The target is a bacterial nucleotidyltransferase family protein.

Target sequence: MPEFDDLGNLPPGVHGATWDEIVRRFGWTSRRRDLLAGLKVALGPLREAGCRRVFVNGSFVTDKNEPGDIDVAWDPIDVDVDRLLEVEPVFGVFADGRAAQKAKFGCEFFPSSVAADLVGNTFVEFFQLDKETEAEKGIVALDL

Starting minibinder: MLSLKGLSKEDFLLLTEAVNVLEKGRMSKEKVSILMKYLIGRLKDEKVKKYVEELFEEYMRENQ

A model of the two together, with the target as the first chain:
């Protein structure tokens, strides 16, 4: 996985990593290790529901020592949402800035925009018009 | 309070994106309004649609 750039970000692109690589790369403080422990637990329901891939992003994948949470975009393409919500209802609780998600797992969860074919390509195009200016930093992909 | 039991996958994804636009969007109020109207128009479940409409109305009041 590449070094952080001068702004403290990963270089642009999607950087694939194993779980062990993510722990070694991003677990340098006790806060970060606590967040990783929560994320590890949250991957169980996602796998159970058929999720094949997540993208880890936000301040957690920067050089910040004390990120507040982990931003997790889960790929919905093969996911049974009814099963996901049955196994772990918190994935459907968005109130108060996803406070319940943060309290239980240290994460904020949302479907990945990369798999917008489930909701139509126009949905992806609409959001991507603003995304071009933000393509200067990288995110991490984890296969489940 | 909002029950998501039996909600279609499409409506669940639209709901989550709508919440994202209101809470995580780094867009102008004008763009937020355009996106929210589009997302609300796509939602089929009436309870979810009403919930999202209420969130959008509150956003517009707070960001005047």
């Amino acid at each position: 996985m590449p070094e952080f750039d001068d702004l403290g970000n990963l270089p642009p692109g999607v950087h694939g990593a194993t779980w062990d690589e993510i722990v070694r790369r991003f677990g340098w403080t006790s806060r970060r290790r606590d967040l990783l422990a929560g994320l590890k637990v949250a991957l169980g329901p996602l796998r159970e529901a058929g999720c094949r891939r997540v993208f880890v992003n936000g301040s957690f994948v920067t050089d910040k020592n004390e990120p507040g949470d982990i931003d997790v975009a889960w790929d919905p393409i093969d996911v049974d949402v009814d099963r996901l919500l049955e196994v772990e209802p918190v994935f459907g609780v968005f109130a108060d800035g996803r406070a319940a998600q943060k309290a239980k797992f240290g994460c904020e969860f949302f479907p990945s925009s990369v798999a917008a074919d489930l909701v139509g390509n126009t949905f992806v195009e609409f959001f991507q018009l603003d995304k071009e200016t933000e393509a200067e930093k990288g995110i991490v992909a984890l296969d489940l | 309070m909002l029950s998501l039991k039996g909600l279609s996958k499409e409506d669940f994804l639209l709901l989550t994106e709508a919440v994202n636009v209101l809470e995580k969007g780094r867009m102008s109020k004008e763009k937020v309004s355009i996106l929210m109207k589009y997302l609300i128009g796509r939602l089929k479940d009436e309870k979810v649609k009403k919930y999202v409409e209420e969130l959008f109305e509150e956003y517009m009041r707070e960001n005047q």

All structures and binding effects here are computed predictions that await experimental testing.

## Candidate 1

The binder takes methionine in place of Phe12, isoleucine in place of Leu14 and glutamate in place of Tyr38. Of the old residues, only Phe12 steadily touches the target, at Trp74, Val81, Leu85 and Phe94.

The model says these edits weaken the interface, so the starting design remains the parent sequence, the best design so far. No reliable pose emerges, but losing an aromatic ring from a hydrophobic patch is a plausible cost.

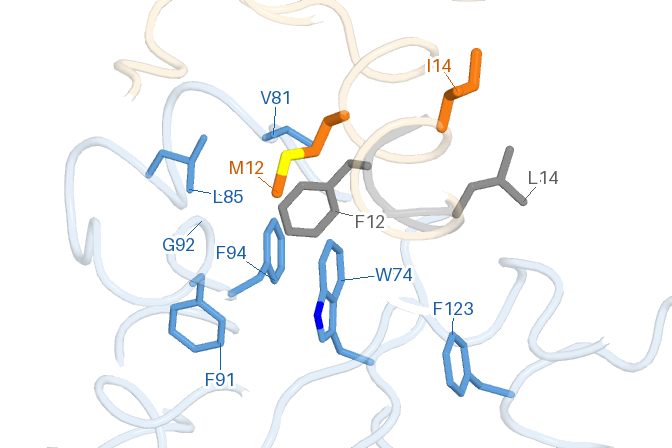
Methionine in place of Phe12 and isoleucine in place of Leu14, with old side chains gray, new ones orange and target residues, including Trp74 and Phe94, blue. Only one of the repeated predictions is pictured each time, with dashes for its possible hydrogen bonds; a bond that most other predictions lack is treated as absent in the text.

## Candidate 2

The edits are methionine in place of Leu4, which rests against target Leu85 and Gly92, and tyrosine in place of Arg42, which has no steady partner.

Together they are a predicted setback for binding. The new contacts are uncertain; branched leucine may fit better than flexible methionine.

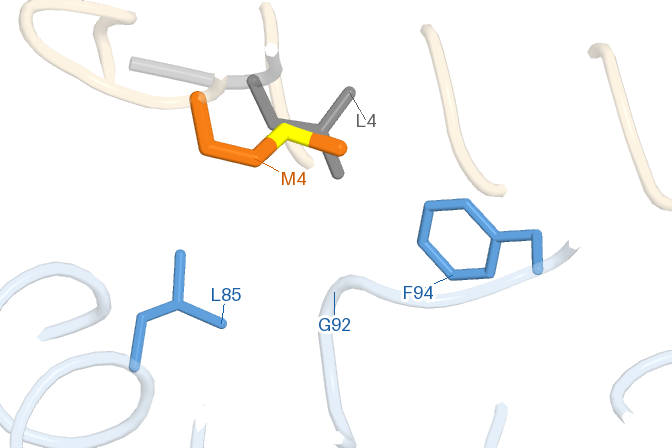
Methionine in place of Leu4, with target Leu85, Gly92 and Phe94.

## Candidate 3

The first helix gets valine in place of Glu10, which makes no stable contact, and isoleucine in place of Glu23, which grazes target Phe94, Gly97 and Arg98.

Modelled binding is weaker than in the parent sequence. The binder cannot be placed reliably, though removing negative charge near target Arg98 could contribute.

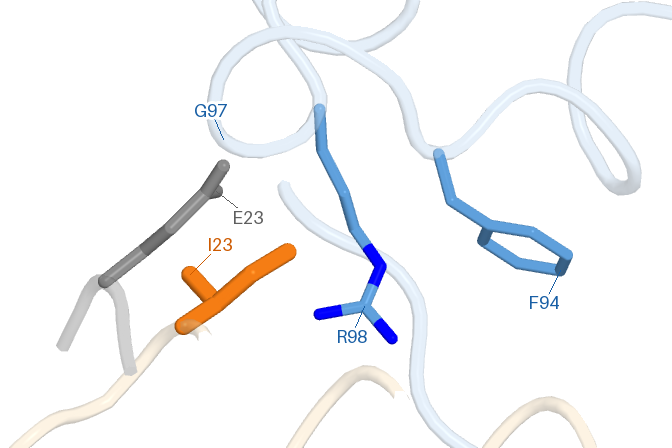
Isoleucine in place of Glu23, with target Phe94, Gly97 and Arg98.

## Candidate 4

Methionine in place of Phe12, on the target's Trp74 patch, now comes with serine in place of Thr16, which touches target Phe94 and Pro111.

The predicted effect on binding is unfavorable. The pose is unresolved, but both edits remove nonpolar surface, which may loosen packing.

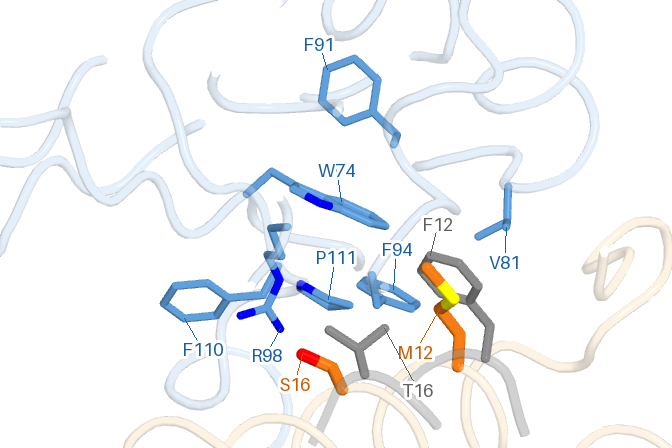
Methionine in place of Phe12 and serine in place of Thr16, with target Trp74, Phe94 and Pro111.

## Candidate 5

This candidate has phenylalanine in place of Leu7, aspartate in place of Glu10 and isoleucine in place of Leu15. Leu7 brushes target Asp82, Glu10 lacks a partner, and Leu15 lies against target Phe94.

Its predicted binding is worse than the parent sequence's. Without a trustworthy pose, the cause stays open.

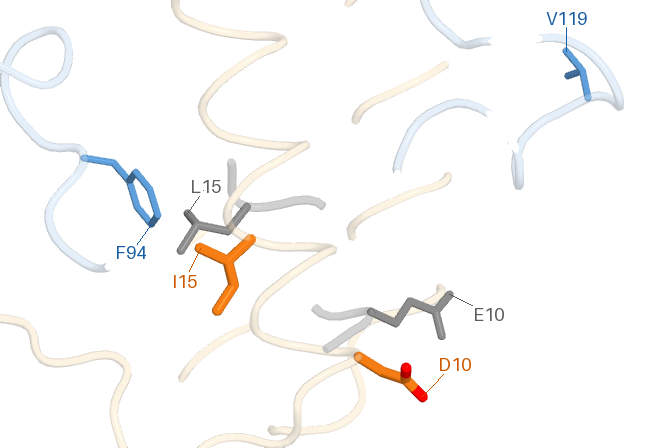
Isoleucine in place of Leu15 and aspartate in place of Glu10, with target Phe94 and Val119.

## Candidate 6

Phenylalanine goes in place of Leu13, which touches target Pro76 and Pro111, and tyrosine in place of Lys31, which forms a salt bridge with target Asp130.

The model says the pair weakens the interface. Placement is uncertain; crowding at the prolines or the missing charge might be responsible.

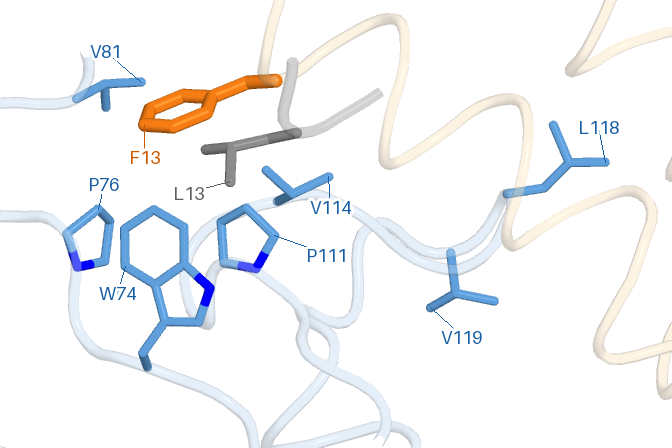
Phenylalanine in place of Leu13, with target Pro76, Pro111 and Val114.

## Candidate 7

The edits are alanine in place of Thr16, which contacts target Phe94 and Pro111, and tryptophan in place of Glu17, which contacts target Phe123.

They are a predicted improvement for binding, and this becomes the parent sequence. Ala16 keeps both partners. Trp17 hydrogen-bonds to the target's Pro111 backbone and spreads over its Ala115, Val119, Phe123 and Phe127, while binder Tyr38 also reaches Phe123. Burying the large ring probably helps, though neither edit is tested alone.

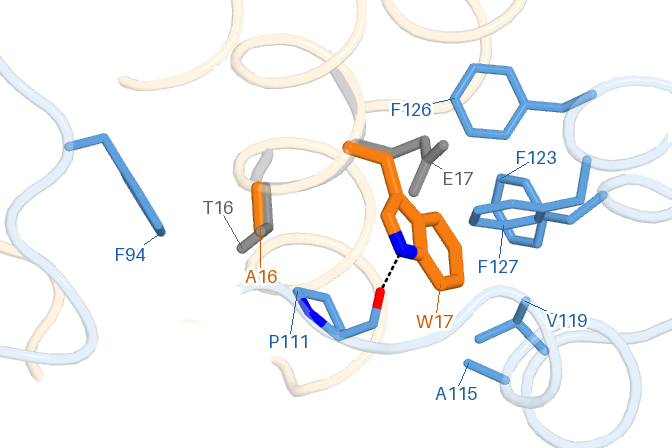
Tryptophan in place of Glu17 and alanine in place of Thr16, with target Phe94, Pro111 and Phe123.

## Candidate 8

The binder takes phenylalanine in place of Leu15, threonine in place of Val19 and isoleucine in place of Asn20. Leu15 and Val19 touch target Phe94; Asn20 only skims target Arg98 and Phe110.

Modelled binding is stronger than in the parent sequence, and all three edits carry forward. In a shifted pose, Phe15 and Thr19 stay on target Phe94, and Ile20 settles against target Phe110. Better nonpolar cover of these rings may outweigh a lost salt bridge between binder Lys24 and target Glu108.

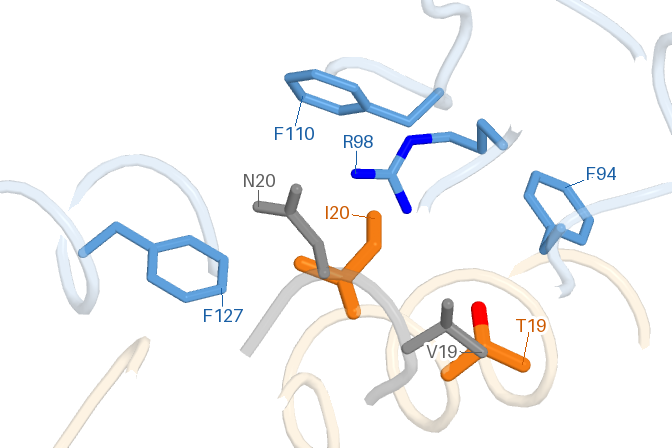
Isoleucine in place of Asn20 and threonine in place of Val19, with target Phe94, Arg98 and Phe110.

## Candidate 9

The second helix gets arginine in place of both Lys31, which pairs with target Asp130, and Tyr38, which leans on target Phe123.

The computed effect on binding is favorable, and both edits are kept. The pose shifts: Arg31 forms a salt bridge with target Glu125, Arg38 grazes target Leu118, and Trp17 trades target Phe127 for Ser112, Ser113 and Thr122. The gain may reflect the new charge pair or the repositioning.

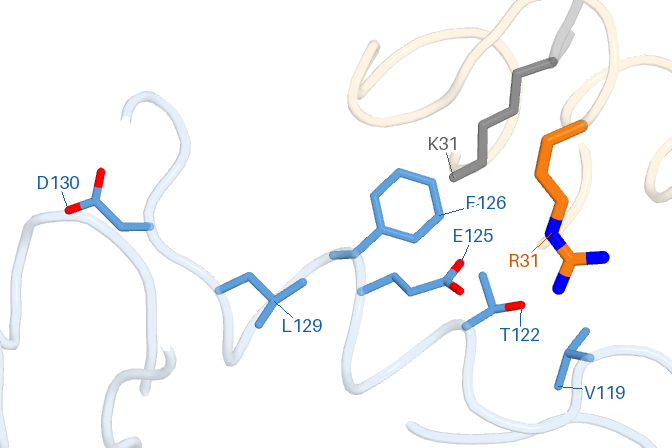
Arginine in place of Lys31, with target Glu125 and Asp130.

## Candidate 10

The edits are phenylalanine in place of Lys9, which hydrogen-bonds to the target backbone at Pro76 and Val79, and arginine in place of Phe12, which occupies the target's Trp74 patch.

Predicted binding is far worse than the parent sequence's. No dependable pose results, but a phenylalanine side chain cannot make those hydrogen bonds, and arginine's charge likely suits the hydrophobic patch poorly.

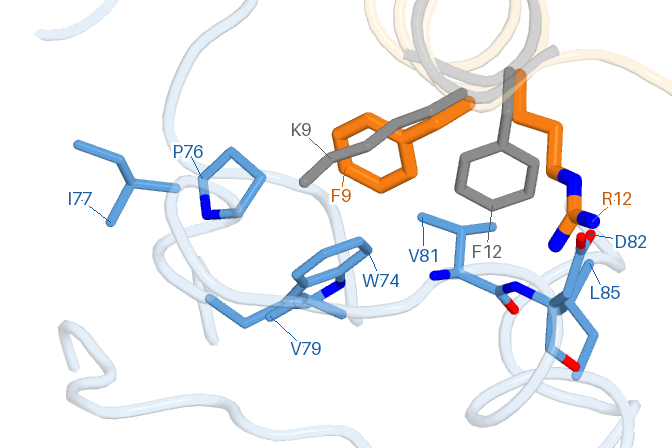
Phenylalanine in place of Lys9 and arginine in place of Phe12, laid onto the earlier pose, with target Trp74, Pro76 and Val79.

## Candidate 11

This candidate has leucine in place of Lys9, alanine in place of Leu13 and valine in place of Leu14. Lys9 bonds to the target backbone, both leucines touch target Val114, and Leu13 also meets target Pro76 and Pro111.

The model says these edits weaken the interface. Leu9 lacks the hydrogen bonds, Ala13 no longer reaches target Pro76, and Val14 loses steady contact. Any of these losses could matter.

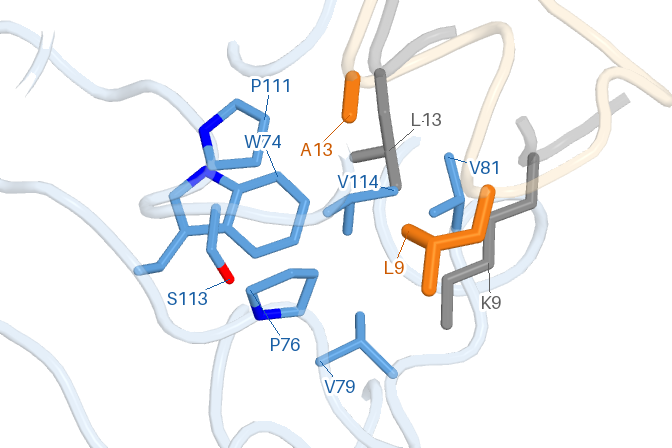
Leucine in place of Lys9 and alanine in place of Leu13, with target Pro76, Val79 and Pro111.

## Candidate 12

The binder takes glutamate in place of Trp17, asparagine in place of Ser28 and leucine in place of Met60. Only Trp17 engages the target, bonding to its Pro111 backbone and touching residues including Val114, Val119 and Phe126.

The combination is a predicted improvement for binding and becomes the parent sequence. As the pose shifts, Glu17 meets target Val114 and Ala115, Asn28 meets target Leu118, and Leu60 has no steady partner. Binder Leu4 and Ile20 pick up target Leu85 and Ala116 respectively, and the Gly6 backbone bonds to target Asp82. These scattered gains may more than repay the loss of tryptophan.

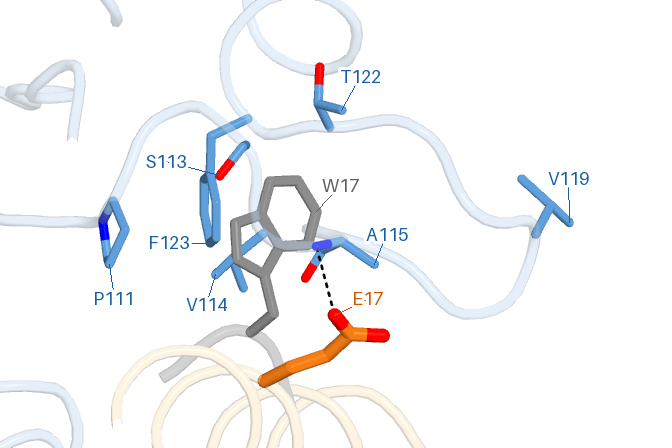
Glutamate in place of Trp17, with target Pro111, Val114 and Ala115.

## Candidate 13

Valine goes in place of Leu7, which brushes target Asp82, and serine in place of Val21, which brushes target Leu118.

Modelled binding is weaker than in the parent sequence. Binder Ile20 trades target Ala116 for Phe94, Leu35 leaves target Leu118, and Glu23 bonds to the target's Gly97 backbone. This mixed exchange does not clearly explain the result.

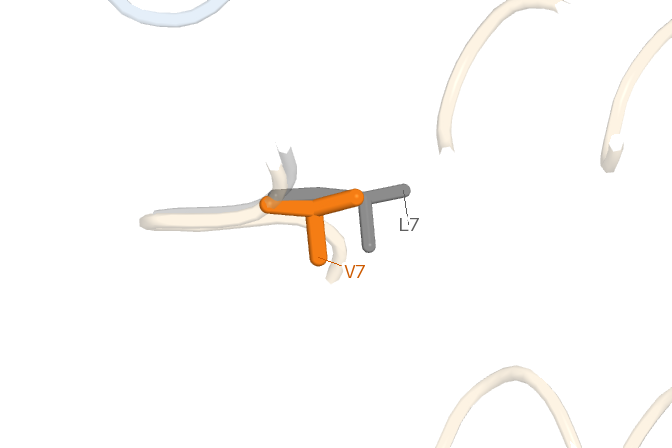
Valine in place of Leu7, with no target residue near enough to draw.

## Candidate 14

The edits are phenylalanine in place of Leu4, which sits on target Leu85 and Gly92, and leucine in place of Lys24, which skims target Ala116 and Leu118.

The predicted effect on binding is strongly unfavorable. Phe4 keeps the same partners and Leu24 presses against target Asp117 and Leu118, but binder Ile20 loses target Ala116 and Asn28 loses target Leu118. The new side chains may disturb the surrounding fit.

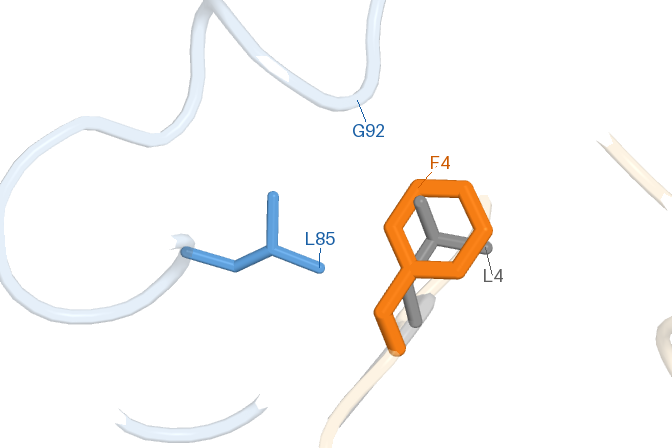
Phenylalanine in place of Leu4, with target Leu85 and Gly92.

## Candidate 15

The second helix gets alanine in place of Val32, which touches target Leu118, and glutamate in place of Ile34, which makes no lasting contact.

Predicted binding is about equivalent, and the parent sequence stays. Ala32 only grazes target Leu118, binder Asn28 loses it, and Glu34 stays clear of the target. This region seems to tolerate some trimming.

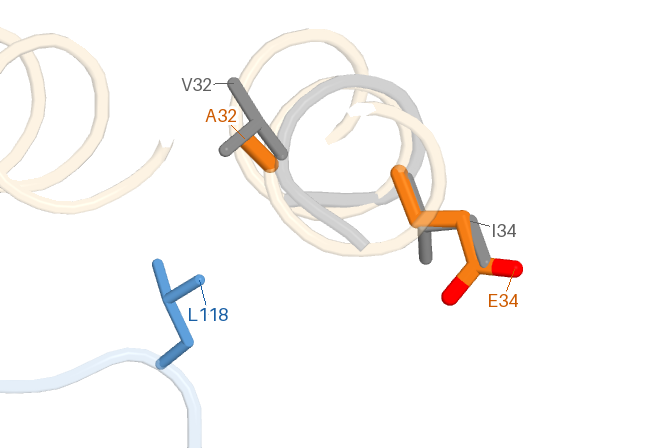
Alanine in place of Val32 and glutamate in place of Ile34, with target Leu118.

## Candidate 16

The binder's loops take threonine in place of Leu7, isoleucine in place of Gly25 and tryptophan in place of Asn28. Leu7 skims target Asp82; Gly25 grazes target Leu118, on which Asn28 rests.

The model says these edits greatly weaken the interface. Ile25 gains target Leu118, but Trp28 finds no partner, binder Arg31 loses its hold on Leu118, and Lys9 stops packing against target Pro76. Added bulk, or losing glycine's flexibility, may distort the loop between the first two helices.

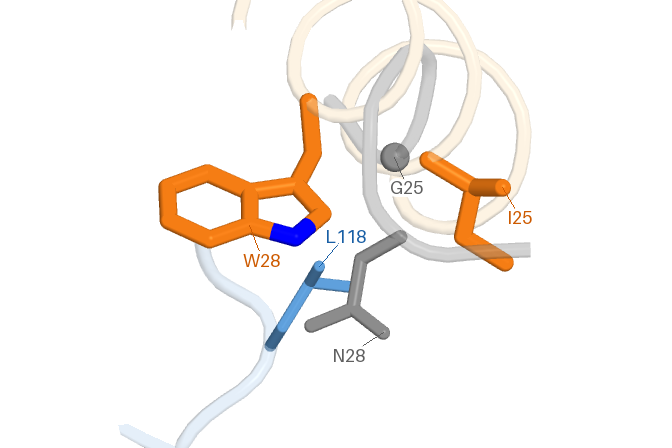
Isoleucine in place of Gly25 and tryptophan in place of Asn28, with target Leu118.

## Candidate 17

This candidate has proline in place of Leu13, leucine in place of Glu23 and arginine in place of Lys24. Leu13 touches target Pro76, Pro111 and Val114, Glu23 pairs with target Arg98, and Lys24 skims target Ala116 and Leu118.

The set is a large predicted setback for binding. The binder docks differently, with Pro13 on target Phe94 and Ala95, Leu23 on target Pro111, and Arg24 pairing with target Asp82. Proline probably disrupts the first helix, and losing the original salt bridge may add to the cost.

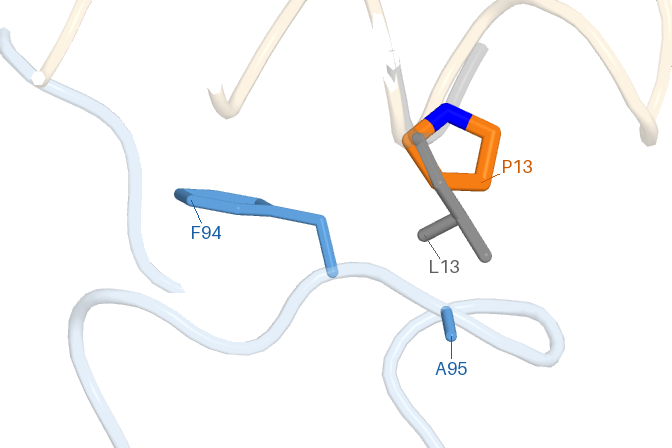
Proline in place of Leu13, with the old binder laid onto the new pose beside target Phe94 and Ala95.

## Candidate 18

The edits are glutamine in place of Leu13, alanine in place of Phe15 and asparagine in place of Leu35. Leu13 covers target Pro76, Pro111 and Val114, Phe15 touches target Phe94, and Leu35 touches target Leu118.

Modelled binding is much weaker than in the parent sequence. Gln13 hydrogen-bonds to target Ser113 and Asn35 to the target's Leu118 backbone, while Ala15 loses contact. The new polar bonds apparently cannot make up for lost hydrophobic burial.

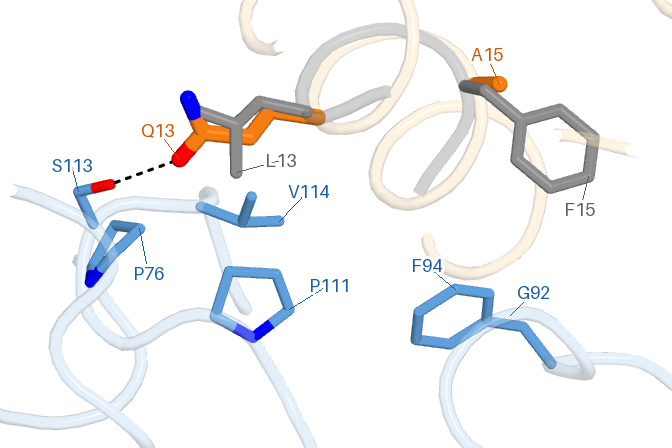
Glutamine in place of Leu13 and alanine in place of Phe15, with target Phe94, Pro111 and Ser113.

## Candidate 19

The binder takes asparagine in place of Lys5, glutamine in place of Lys9 and valine in place of Leu13. Lys5 brushes target Asp82, Lys9 bonds to the target backbone at Pro76, Ile77 and Val79, and Leu13 spans target Pro76, Pro111 and Val114.

Predicted binding is far worse than the parent sequence's. Asn5 still only brushes the target, Gln9 hydrogen-bonds to target Pro76 alone, and Val13 keeps just target Pro111. The shorter side chains likely lack the necessary reach.

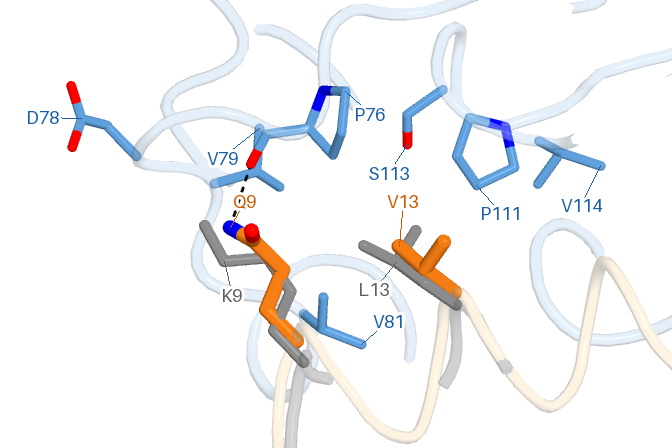
Glutamine in place of Lys9 and valine in place of Leu13, with target Pro76, Val79 and Pro111.

## What the predictions favor

Candidate 12 is the best design, with far better predicted binding than the start. It carries Phe15, Ala16, Thr19, Ile20, Asn28, Arg31, Arg38 and Leu60, with Glu17 restored.

Final sequence: MLSLKGLSKEDFLLFAEATIVLEKGRMNKERVSILMKRLIGRLKDEKVKKYVEELFEEYLRENQ

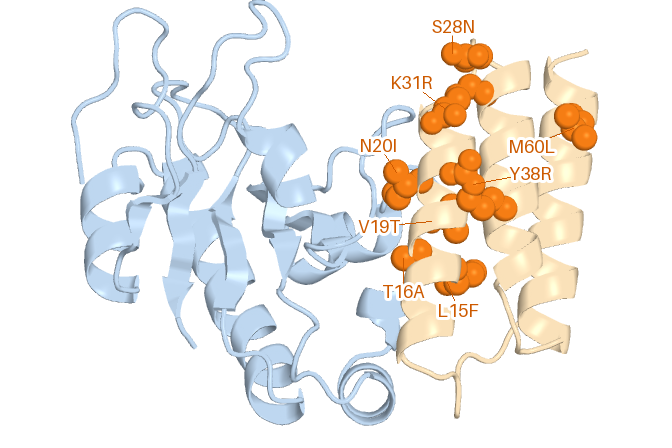
The final complex, with the target pale blue, the binder pale orange and side chains that differ from the start as orange spheres.

Because edits always come in groups, preferences at single positions are inferences. The predictions favor a largely hydrophobic face on the binder's first helix: aromatic Phe12 against target Trp74, Val81, Leu85 and Phe94, leucine at 13 across target Pro76 and Pro111, and isoleucine at 20 on target Phe110. Phe15, small Ala16 and Thr19 gather around target Phe94, and Leu4 adds cover over target Leu85.

Around this face, they favor a long, charged hydrogen-bond donor at 9 for the target backbone, an acid at 23 for target Arg98, and Asn28, Arg31 and Leu35 around target Leu118. Position 17 need not be large, and 32 and 34 appear tolerant. The predictions argue against shortening Lys9, replacing Phe12 or Leu13, putting proline in the first helix, trading core hydrophobic packing for polar groups, and adding bulk at loop positions 4, 25 and 28.